# Shaping an antibody to the charged surface of RaiA

A protein surface that mixes acids, bases and hydrophobic groups poses an awkward chemical problem: a binder must cover the nonpolar patches without stranding a charge away from water. The target here, ribosome-associated translation inhibitor RaiA from Candidatus Wolfebacteria, offered such a surface across its strands and a neighboring helix. All structures and effects on binding were computed, and none was tested experimentally.

Target sequence: MDMQINIKATNLELTPAIREYIEIKIGSLKRFLKRFEDKSEIEVFVEIARTTRHHHKGNVFYAEVTFSIGKKIFRAEHSDWNIRVAIDRVKDKLQEEIKKYKETKLKITKLK

Starting antibody Fv: VH: QVQLQESGPGLVAPSQSLSITCTVSGFSYNPGGVNWVRQPPGKGLEWLGMILSNGSTKYNSALKSRLSISKDNSKSQVFLKMNSLHTDDTARYYCARLKSFYLAYWGQGTTLTVSS VL: DIVLTQSPASLSASVGETVTITCRASGNIDVDLAWYQQKQGKSPQLLVYYVKYLADGVPSRFSGSGSGTQYSLKINSLQPEDFGSYYCQHSYDFPWTFGGGTKLEIK

Structure prediction before any mutation:
């Protein structure tokens, strides 16, 4: 199963460190997707942005991730004062959504 | 937190073309996961299509020949364009944004009337 | 296209009653089903996703169930704010489609 991660940054420099953080964190979801259909390709689009350039007490950072697996879409977003925290929270939201979906689908397929 | 607002011409003549704008506000600068849904007066909901953050689109097959969805990231706007309008296209048009594959965030809608 | 048939199309009930709305799919939609509530003059709001999970802020008197082609939304102990229209929607295959709706009116 191949995962292709495309990253766009807005009002924020996409440093090699941030890119690596995204790839590790969002890439870690791959193992929760192994049982999705027989599709072998996962297309991932990541947006990161700084949303408040004039905020006196700091920046508000935004992260959004969309997974496309055939016809299935999993999307989540989060804002935080720290870009790595925003990415972590998006990963956690996606993991929760994927697990809920899989649990519901597995309950049906195991018919008692 | 995330807000969606539709705007459009209100009234158009048959056979003309339409552009309705969804402005996405809040913390999003690349409007994606945006869906268009319409509702004729007194009737149910009809999904028209979607655009994802990477620009990928999907359309209702019955309307595909008349319909396009595009976006302008710099303005955080998504556009619904429809040509060859009929009076049957009279409806309230909503934009709605995905959480996973369900429509978690909805705009207020804008009414389009197609009339001579 | 997968067609969702809701029944009943309209329903009158009193505050405190329990009602069930059904949604039948013309083909298998796995568990890719959501329910939306639309109060008169307002936009739809997400109520239930993945058949049975409640959206944030939705009271526990709402519950969803079903699998395959048959799905239900149950509303226990109706409250005045529950009156309005209800739509099921699948996202299994394109195009995504909504059910025809169920109008829930106060008796």
């Amino acid at each position: 199963m191949d995962m292709q991660i495309n990253i766009k940054a807005t009002n924020l420099e996409l440093t090699p460190a941030i890119r690596e953080y995204i790839e590790i964190k969002i890439g870690s979801l791959k193992r929760f997707l192994k049982r999705f259909e027989d599709k072998s390709e996962i297309e991932v689009f990541v947006e990161i942005a700084r949303t408040t350039r004039h905020h006196h007490k700091g920046n508000v950072f935004y992260a959004e991730v969309t997974f496309s697996i055939g016809k299935k879409i999993f999307r989540a977003e989060h804002s935080d004062w720290n870009i790595r925290v925003a990415i972590d929270r998006v990963k956690d939201k996606l993991q929760e959504e994927i697990k809920k979906y899989k649990e519901t689908k597995l309950k049906i397929t195991k018919l008692k | 937190q995330v807000q969606l607002q539709e705007s459009g011409p209100g009234l158009v003549a048959p056979s003309q073309s339409l552009s309705i704008t969804c402005t996405v506000s809040g913390f999003s600068y690349n409007p994606g996961g945006v869906n268009w849904v319409r509702q004729p007066p007194g009737k149910g909901l009809e999904w028209l299509g979607m655009i994802l953050s990477n620009g990928s689109t999907k359309y209702n097959s019955a309307l595909k020949s008349r319909l396009s969805i595009s976006k302008d990231n710099s303005k955080s706007q998504v556009f619904l364009k429809m040509n060859s309008l009929h009076t049957d296209d009279t409806a309230r048009y909503y934009c709605a944004r995905l959480k996973s594959f369900y429509l978690a965030y909805w705009g207020q809608g804008t009414t389009l009337t197609v009339s001579s | 296209d997968i067609v969702l048939t809701q029944s009943p199309a309209s329903l009158s009930a009193s505050v405190g009653e329990t009602v069930t709305i059904t949604c039948r799919a013309s083909g298998n939609i796995d568990v890719d089903l959501a329910w939306y509530q639309q109060k008169q003059g307002k936009s739809p709001q997400l109520l239930v996703y993945y058949v049975k999970y409640l959206a944030d802020g939705v009271p526990s008197r709402f519950s969803g169930s079903g699998s395959g082609t048959q799905y239900s939304l149950k509303i226990n102990s109706l409250q005045p704010e529950d009156f309005g229209s209800y739509y099921c929607q699948h996202s299994y295959d394109f195009p995504w489609t909504f059910g025809g709706g169920t109008k829930l009116e106060i008796k």

Binder residues are marked HC (heavy chain) or LC (light chain), and unmarked residues belong to the target. Numbering is sequential along each chain. Each variant was compared with the parent sequence, meaning the best design up to that point.

## The strand face and adjoining helix

Changing HC asparagine 54 to leucine, HC leucine 98 to methionine and HC lysine 99 to serine left predicted binding about the same. HC Leu54 still lay against Phe45, HC Met98 kept the backbone hydrogen bond to Arg75 while reaching Ile73, and HC Ser99 bonded to Glu97. The added contacts brought no evident benefit, and the parent sequence stayed.

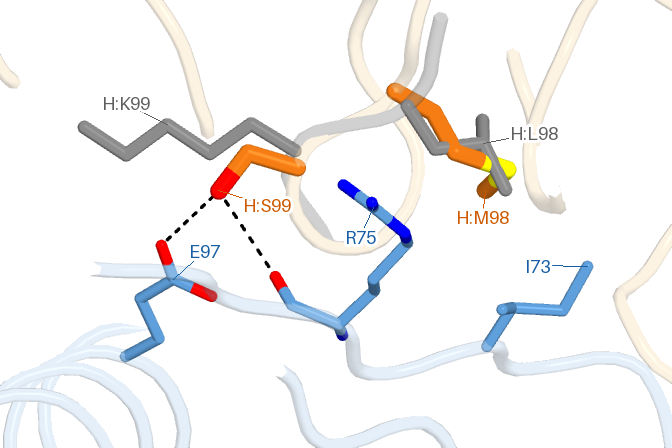
HC leucine 98 to methionine and HC lysine 99 to serine near Ile73, Arg75 and Glu97, with old side chains gray, new ones orange and target residues blue. Here and below, any dashes link polar atoms that lie close in one sampled model; only those that persist from model to model count as bonds in the text.

For HC glycine 33 to alanine, HC leucine 52 to valine and LC aspartate 32 to serine, predicted binding moved sharply downward. HC Leu52 had touched Ile73, and LC Asp32 had paired with Lys72 and bonded to Tyr101. The variant could not be placed reliably on the target, leaving the cause unresolved.

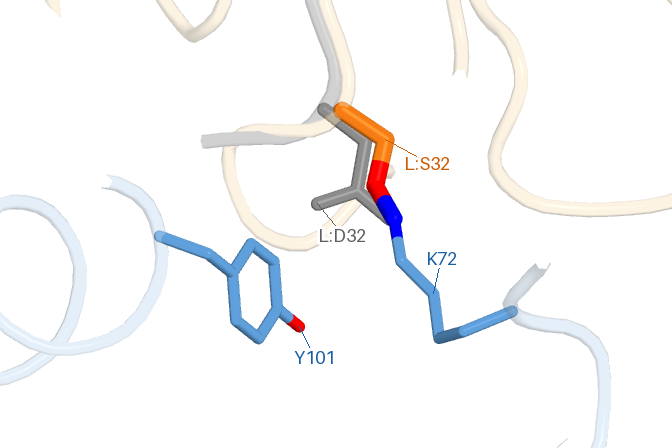
LC aspartate 32 to serine, with Lys72 and Tyr101.

With HC leucine 52 to tyrosine, LC tyrosine 50 to aspartate and LC tyrosine 53 to glutamine, the modeled result was a large loss. Again no dependable pose emerged. Both LC rings had rested on Lys100, and LC Tyr50 had also covered Tyr101 and bonded to Glu97. Removing them and putting an acid near Glu97 may have been costly.

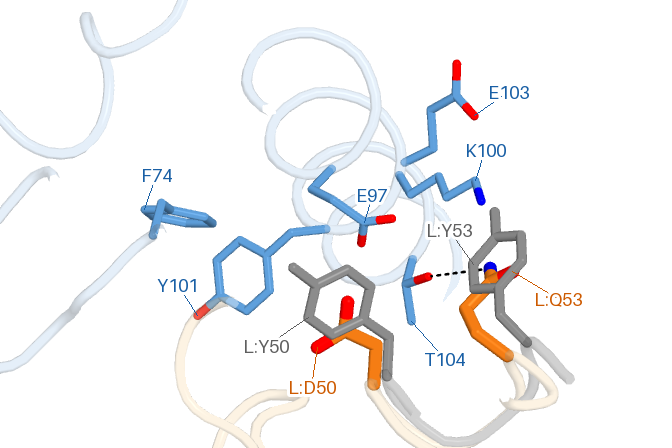
LC tyrosine 50 to aspartate and LC tyrosine 53 to glutamine, with Glu97, Lys100 and Tyr101.

HC serine 28 to tyrosine, LC lysine 52 to leucine and LC tyrosine 53 to phenylalanine gave a likely better binder. HC Tyr28 gained packing against Tyr62, and LC Phe53 stayed on Lys100. LC Lys52 had sat near the similarly charged Lys107, whereas leucine nestled against that residue and Thr104. Relieved repulsion and added packing plausibly both helped, and this variant became the parent sequence.

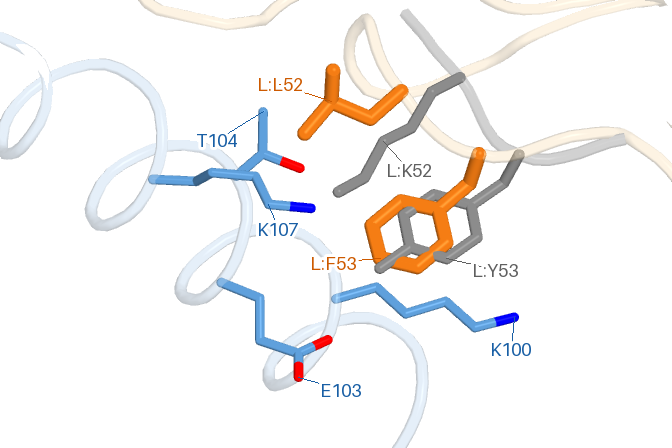
LC tyrosine 53 to phenylalanine and LC lysine 52 to leucine, with Lys100, Thr104 and Lys107.

## Charged partners and the helical surface

After HC arginine 97 to tyrosine, LC aspartate 32 to tryptophan and LC valine 51 to glycine, binding was predicted to be much looser. HC Tyr97 bonded to Arg75 and Glu77 but lacked the arginine's salt bridges to Glu64 and Glu77. LC Trp32 exchanged the Lys72 salt bridge for packing, and LC Gly51 let go of Thr104 and Ile108. The new rings apparently could not offset these losses.

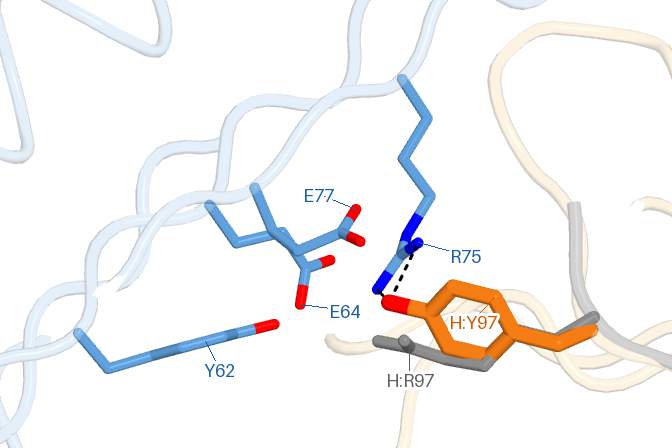
HC arginine 97 to tyrosine, with Tyr62, Glu64, Arg75 and Glu77.

HC asparagine 54 to glycine, LC valine 31 to tyrosine and LC tyrosine 50 to histidine rendered the modeled binder less adherent. HC Gly54 hardly reached Phe45, and LC Tyr31 traded Tyr101 for Ile108. The shorter LC His50 remained on Tyr101 but lost Glu97 and Lys100, suggesting poorer coverage of the helix.

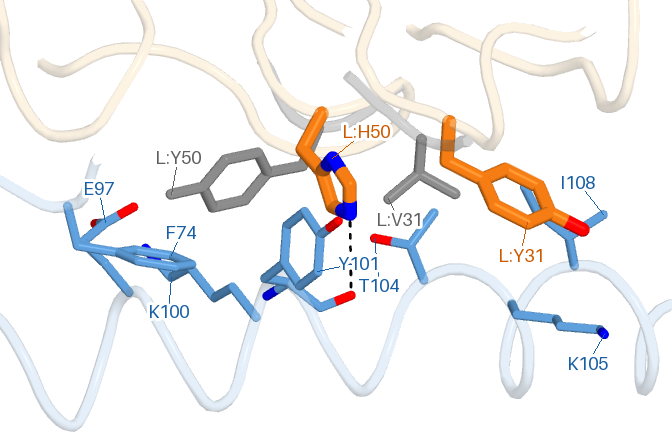
LC tyrosine 50 to histidine and LC valine 31 to tyrosine, with Glu97, Lys100, Tyr101 and Ile108.

HC phenylalanine 27 to leucine, HC glycine 32 to alanine and LC aspartate 93 to asparagine made the binder hold less tightly in the model. HC position 27 made only glancing contact either way. HC Ala32 lost glycine's backbone bond to Arg75, and neutral LC Asn93 touched Lys71 without a salt bridge. Either polar loss could have contributed.

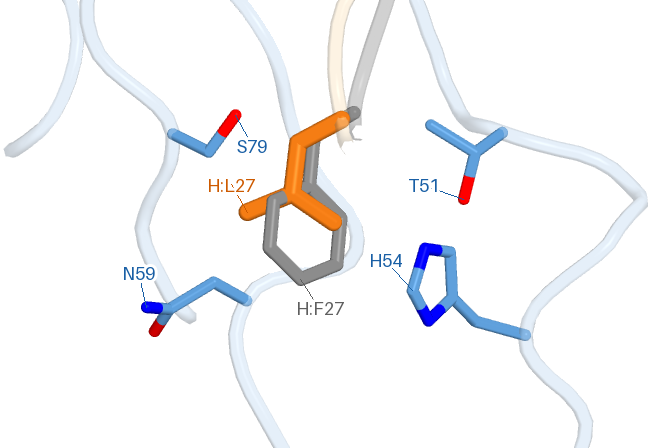
HC phenylalanine 27 to leucine, with Thr51, Asn59 and Ser79.

For HC leucine 52 to valine, LC aspartate 30 to serine and LC tyrosine 50 to histidine, computed binding fell steeply. HC Val52 retreated from Ile73, LC Ser30 gave up ionic links to Lys72 and Lys105, and LC His50 retained only Tyr101. Shortening all three side chains probably thinned the interface in several places at once.

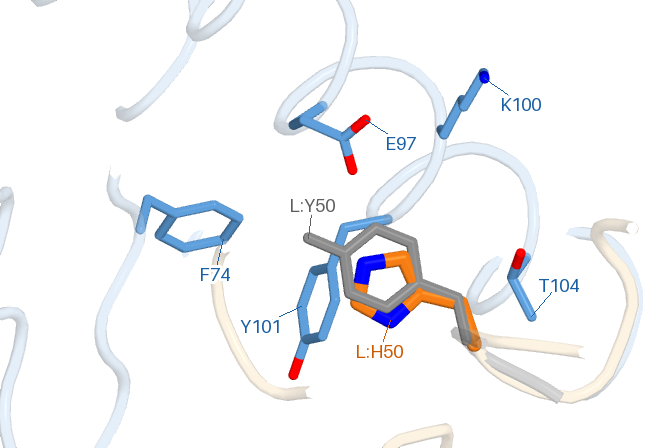
LC tyrosine 50 to histidine, with Glu97, Lys100, Tyr101 and Thr104.

## Around Arg75 and the lysine rim

HC glycine 33 to tryptophan with HC lysine 99 to glycine produced a predicted gain. Both original residues had only grazed the target. The indole of HC Trp33 spread over Thr66, Ile73 and Arg75 and bonded to Glu64, while the HC Gly99 backbone bonded to Arg75. Filling unused space and removing a positive charge beside Arg75 may each have helped. Both edits entered the parent sequence.

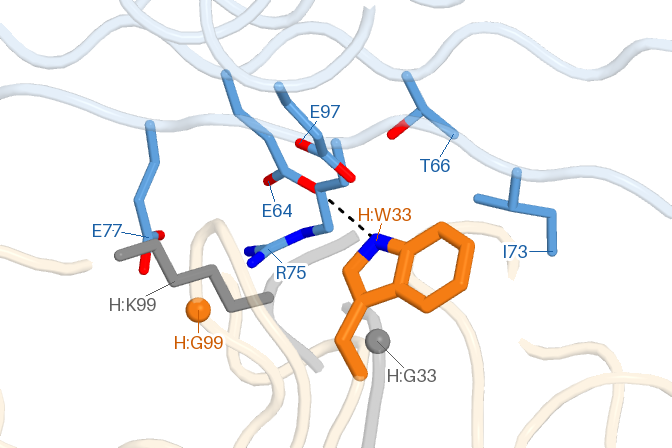
HC glycine 33 to tryptophan and HC lysine 99 to glycine, with Glu64, Thr66, Ile73 and Arg75.

HC leucine 98 to glutamine, LC aspartate 32 to serine and LC tyrosine 92 to tryptophan left the binder likely on par with the parent sequence, which was retained. HC Gln98 preserved the backbone bond to Arg75. LC Ser32 lost the Lys72 salt bridge, while LC Trp92 gained packing on Lys71 and Lys72. That bridge was apparently either modest in value or compensated by the ring.

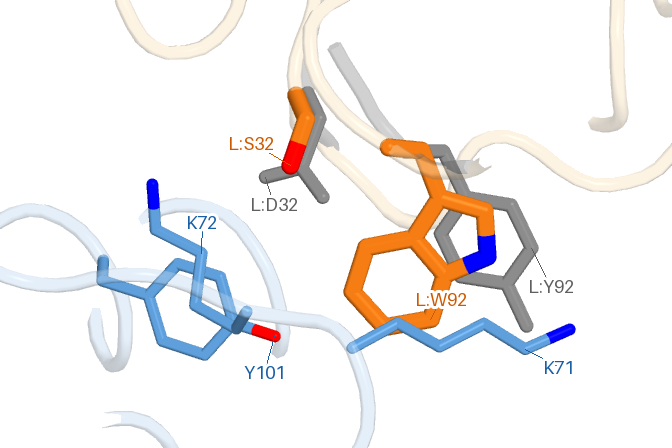
LC tyrosine 92 to tryptophan and LC aspartate 32 to serine, with Lys71, Lys72 and Tyr101.

After HC tyrosine 28 to valine, HC leucine 98 to tyrosine and LC aspartate 30 to leucine, the binder was expected to bind much as before, and the edits were not kept. HC Val28 left Tyr62, and LC Leu30 lost the bonds to Tyr101 and Lys105. HC Tyr98 still held Arg75 through its backbone. New contacts from HC Ser100 to Arg75 and LC Phe94 to Ile73 perhaps made up the difference.

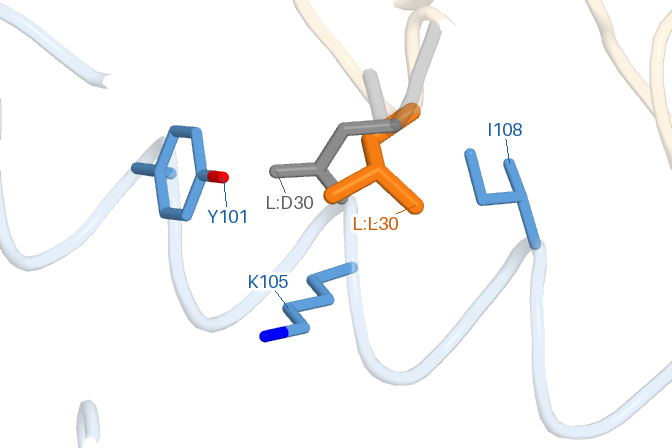
LC aspartate 30 to leucine, with Tyr101, Lys105 and Ile108.

HC serine 53 to valine, LC aspartate 30 to glutamate and LC tyrosine 50 to threonine rendered predicted binding weaker. LC Glu30 conserved the bonds to Tyr101 and Lys105, but HC Val53 had no hydroxyl for Glu64, and LC Thr50 reached neither Glu97 nor Lys100. The latter edits seemed the likelier causes.

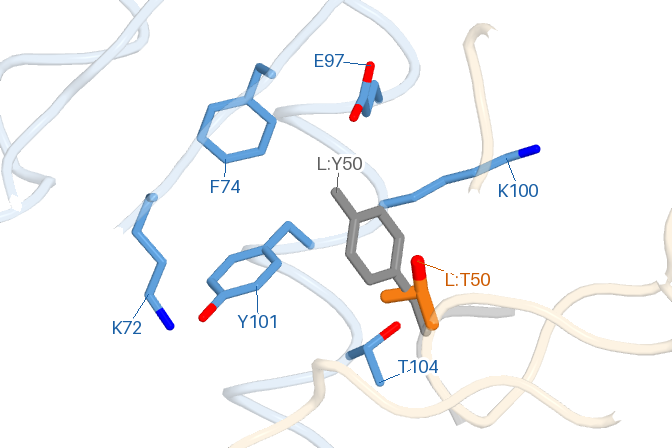
LC tyrosine 50 to threonine, with Glu97, Lys100, Tyr101 and Thr104.

## The Phe45 patch and the interface margins

HC leucine 52 to tryptophan, HC phenylalanine 101 to asparagine and LC phenylalanine 94 to tyrosine made the modeled binder hold more tightly. HC Trp52 reached Phe45, where leucine had lacked a stable contact. HC Trp33 also met Phe45 and switched its hydrogen bond from Glu64 to Thr66. HC Asn101 gave up packing on Glu97 and, like LC Tyr94, merely brushed Ile73. Aromatic clustering around Phe45 was a plausible explanation, and all three edits were carried forward.

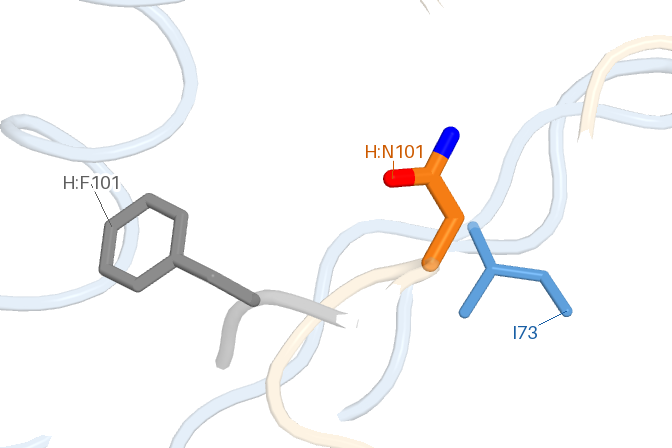
HC phenylalanine 101 to asparagine beside Ile73, with the old binder superposed on the new pose.

With HC tyrosine 28 to phenylalanine, LC aspartate 32 to glutamate and LC aspartate 93 to asparagine, predicted binding declined. HC Phe28 restored contact with Tyr62, and LC Glu32 kept the Lys72 salt bridge. However, LC Asn93 lost its hold on Lys71, and HC Trp33 and HC Asn54 slipped off Phe45, which may have outweighed the new contacts.

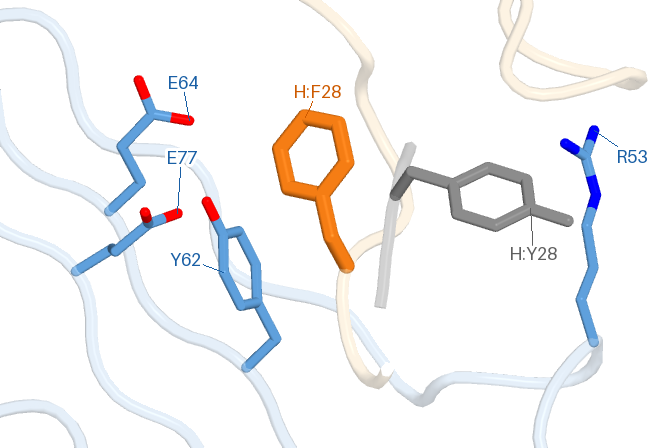
HC tyrosine 28 to phenylalanine, with Arg53, Tyr62 and Glu64.

LC valine 31 to glycine, LC tyrosine 50 to histidine and LC phenylalanine 53 to lysine brought a large computed loss. LC Gly31 surrendered packing on Tyr101, Thr104 and Lys105, and LC His50 no longer reached Phe74. LC Lys53 formed a salt bridge with Glu103, apparently too little to repay the lost nonpolar contact.

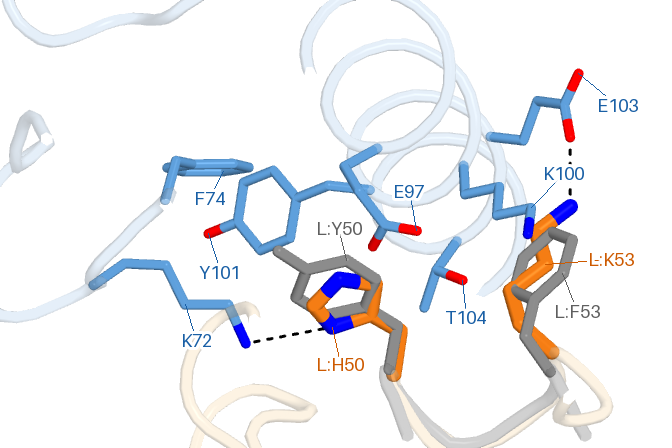
LC tyrosine 50 to histidine and LC phenylalanine 53 to lysine, with Phe74, Lys100, Tyr101 and Glu103.

HC serine 53 to glycine with HC tyrosine 105 to lysine gave a binder likely on par with the parent sequence, which stood. The serine had only skimmed Phe45 and Glu47, and the tyrosine Glu77. Neither replacement made a lasting contact, consistent with both positions being peripheral in this pose.

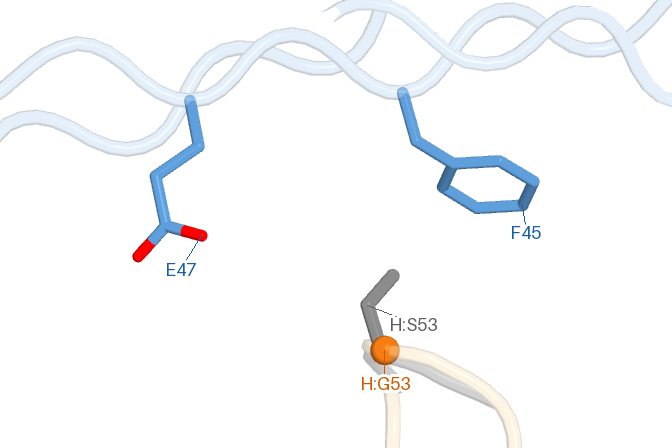
HC serine 53 to glycine, with Phe45 and Glu47.

## What the site favored

The best design, confidently modeled and predicted to bind far better than the start, carried HC Tyr28, Trp33, Trp52, Gly99 and Asn101, together with LC Leu52, Phe53 and Tyr94.

Final sequence: VH: QVQLQESGPGLVAPSQSLSITCTVSGFYYNPGWVNWVRQPPGKGLEWLGMIWSNGSTKYNSALKSRLSISKDNSKSQVFLKMNSLHTDDTARYYCARLGSNYLAYWGQGTTLTVSS VL: DIVLTQSPASLSASVGETVTITCRASGNIDVDLAWYQQKQGKSPQLLVYYVLFLADGVPSRFSGSGSGTQYSLKINSLQPEDFGSYYCQHSYDYPWTFGGGTKLEIK

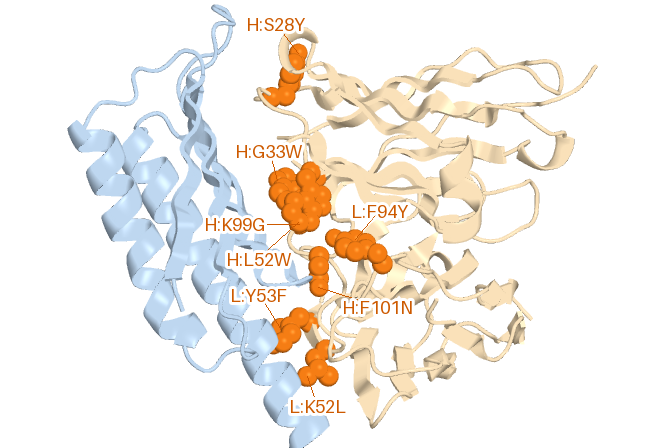
The final complex, with the target pale blue, the binder pale orange and side chains that differ from the start as orange spheres.

Because edits came in groups, individual contributions remained inferences. On the strands, the predictions favored tryptophans at HC 33 and HC 52 around Phe45, glycine at HC 99, and retention of HC Arg97 opposite Glu64 and Glu77. HC 98 bonded through its backbone and tolerated varied side chains.

Along the helix, they favored nonpolar contact from LC Val31, Val51, Leu52 and Phe53, and especially tyrosine at LC 50, since every variant replacing it fared worse. An acid at LC 93 suited Lys71, whereas those at LC 30 and LC 32 could be lost in some combinations. The models argued against a positive charge beside Lys107, neutralizing HC 97 or LC 93, and stripping the side chains that covered the helix around Tyr101.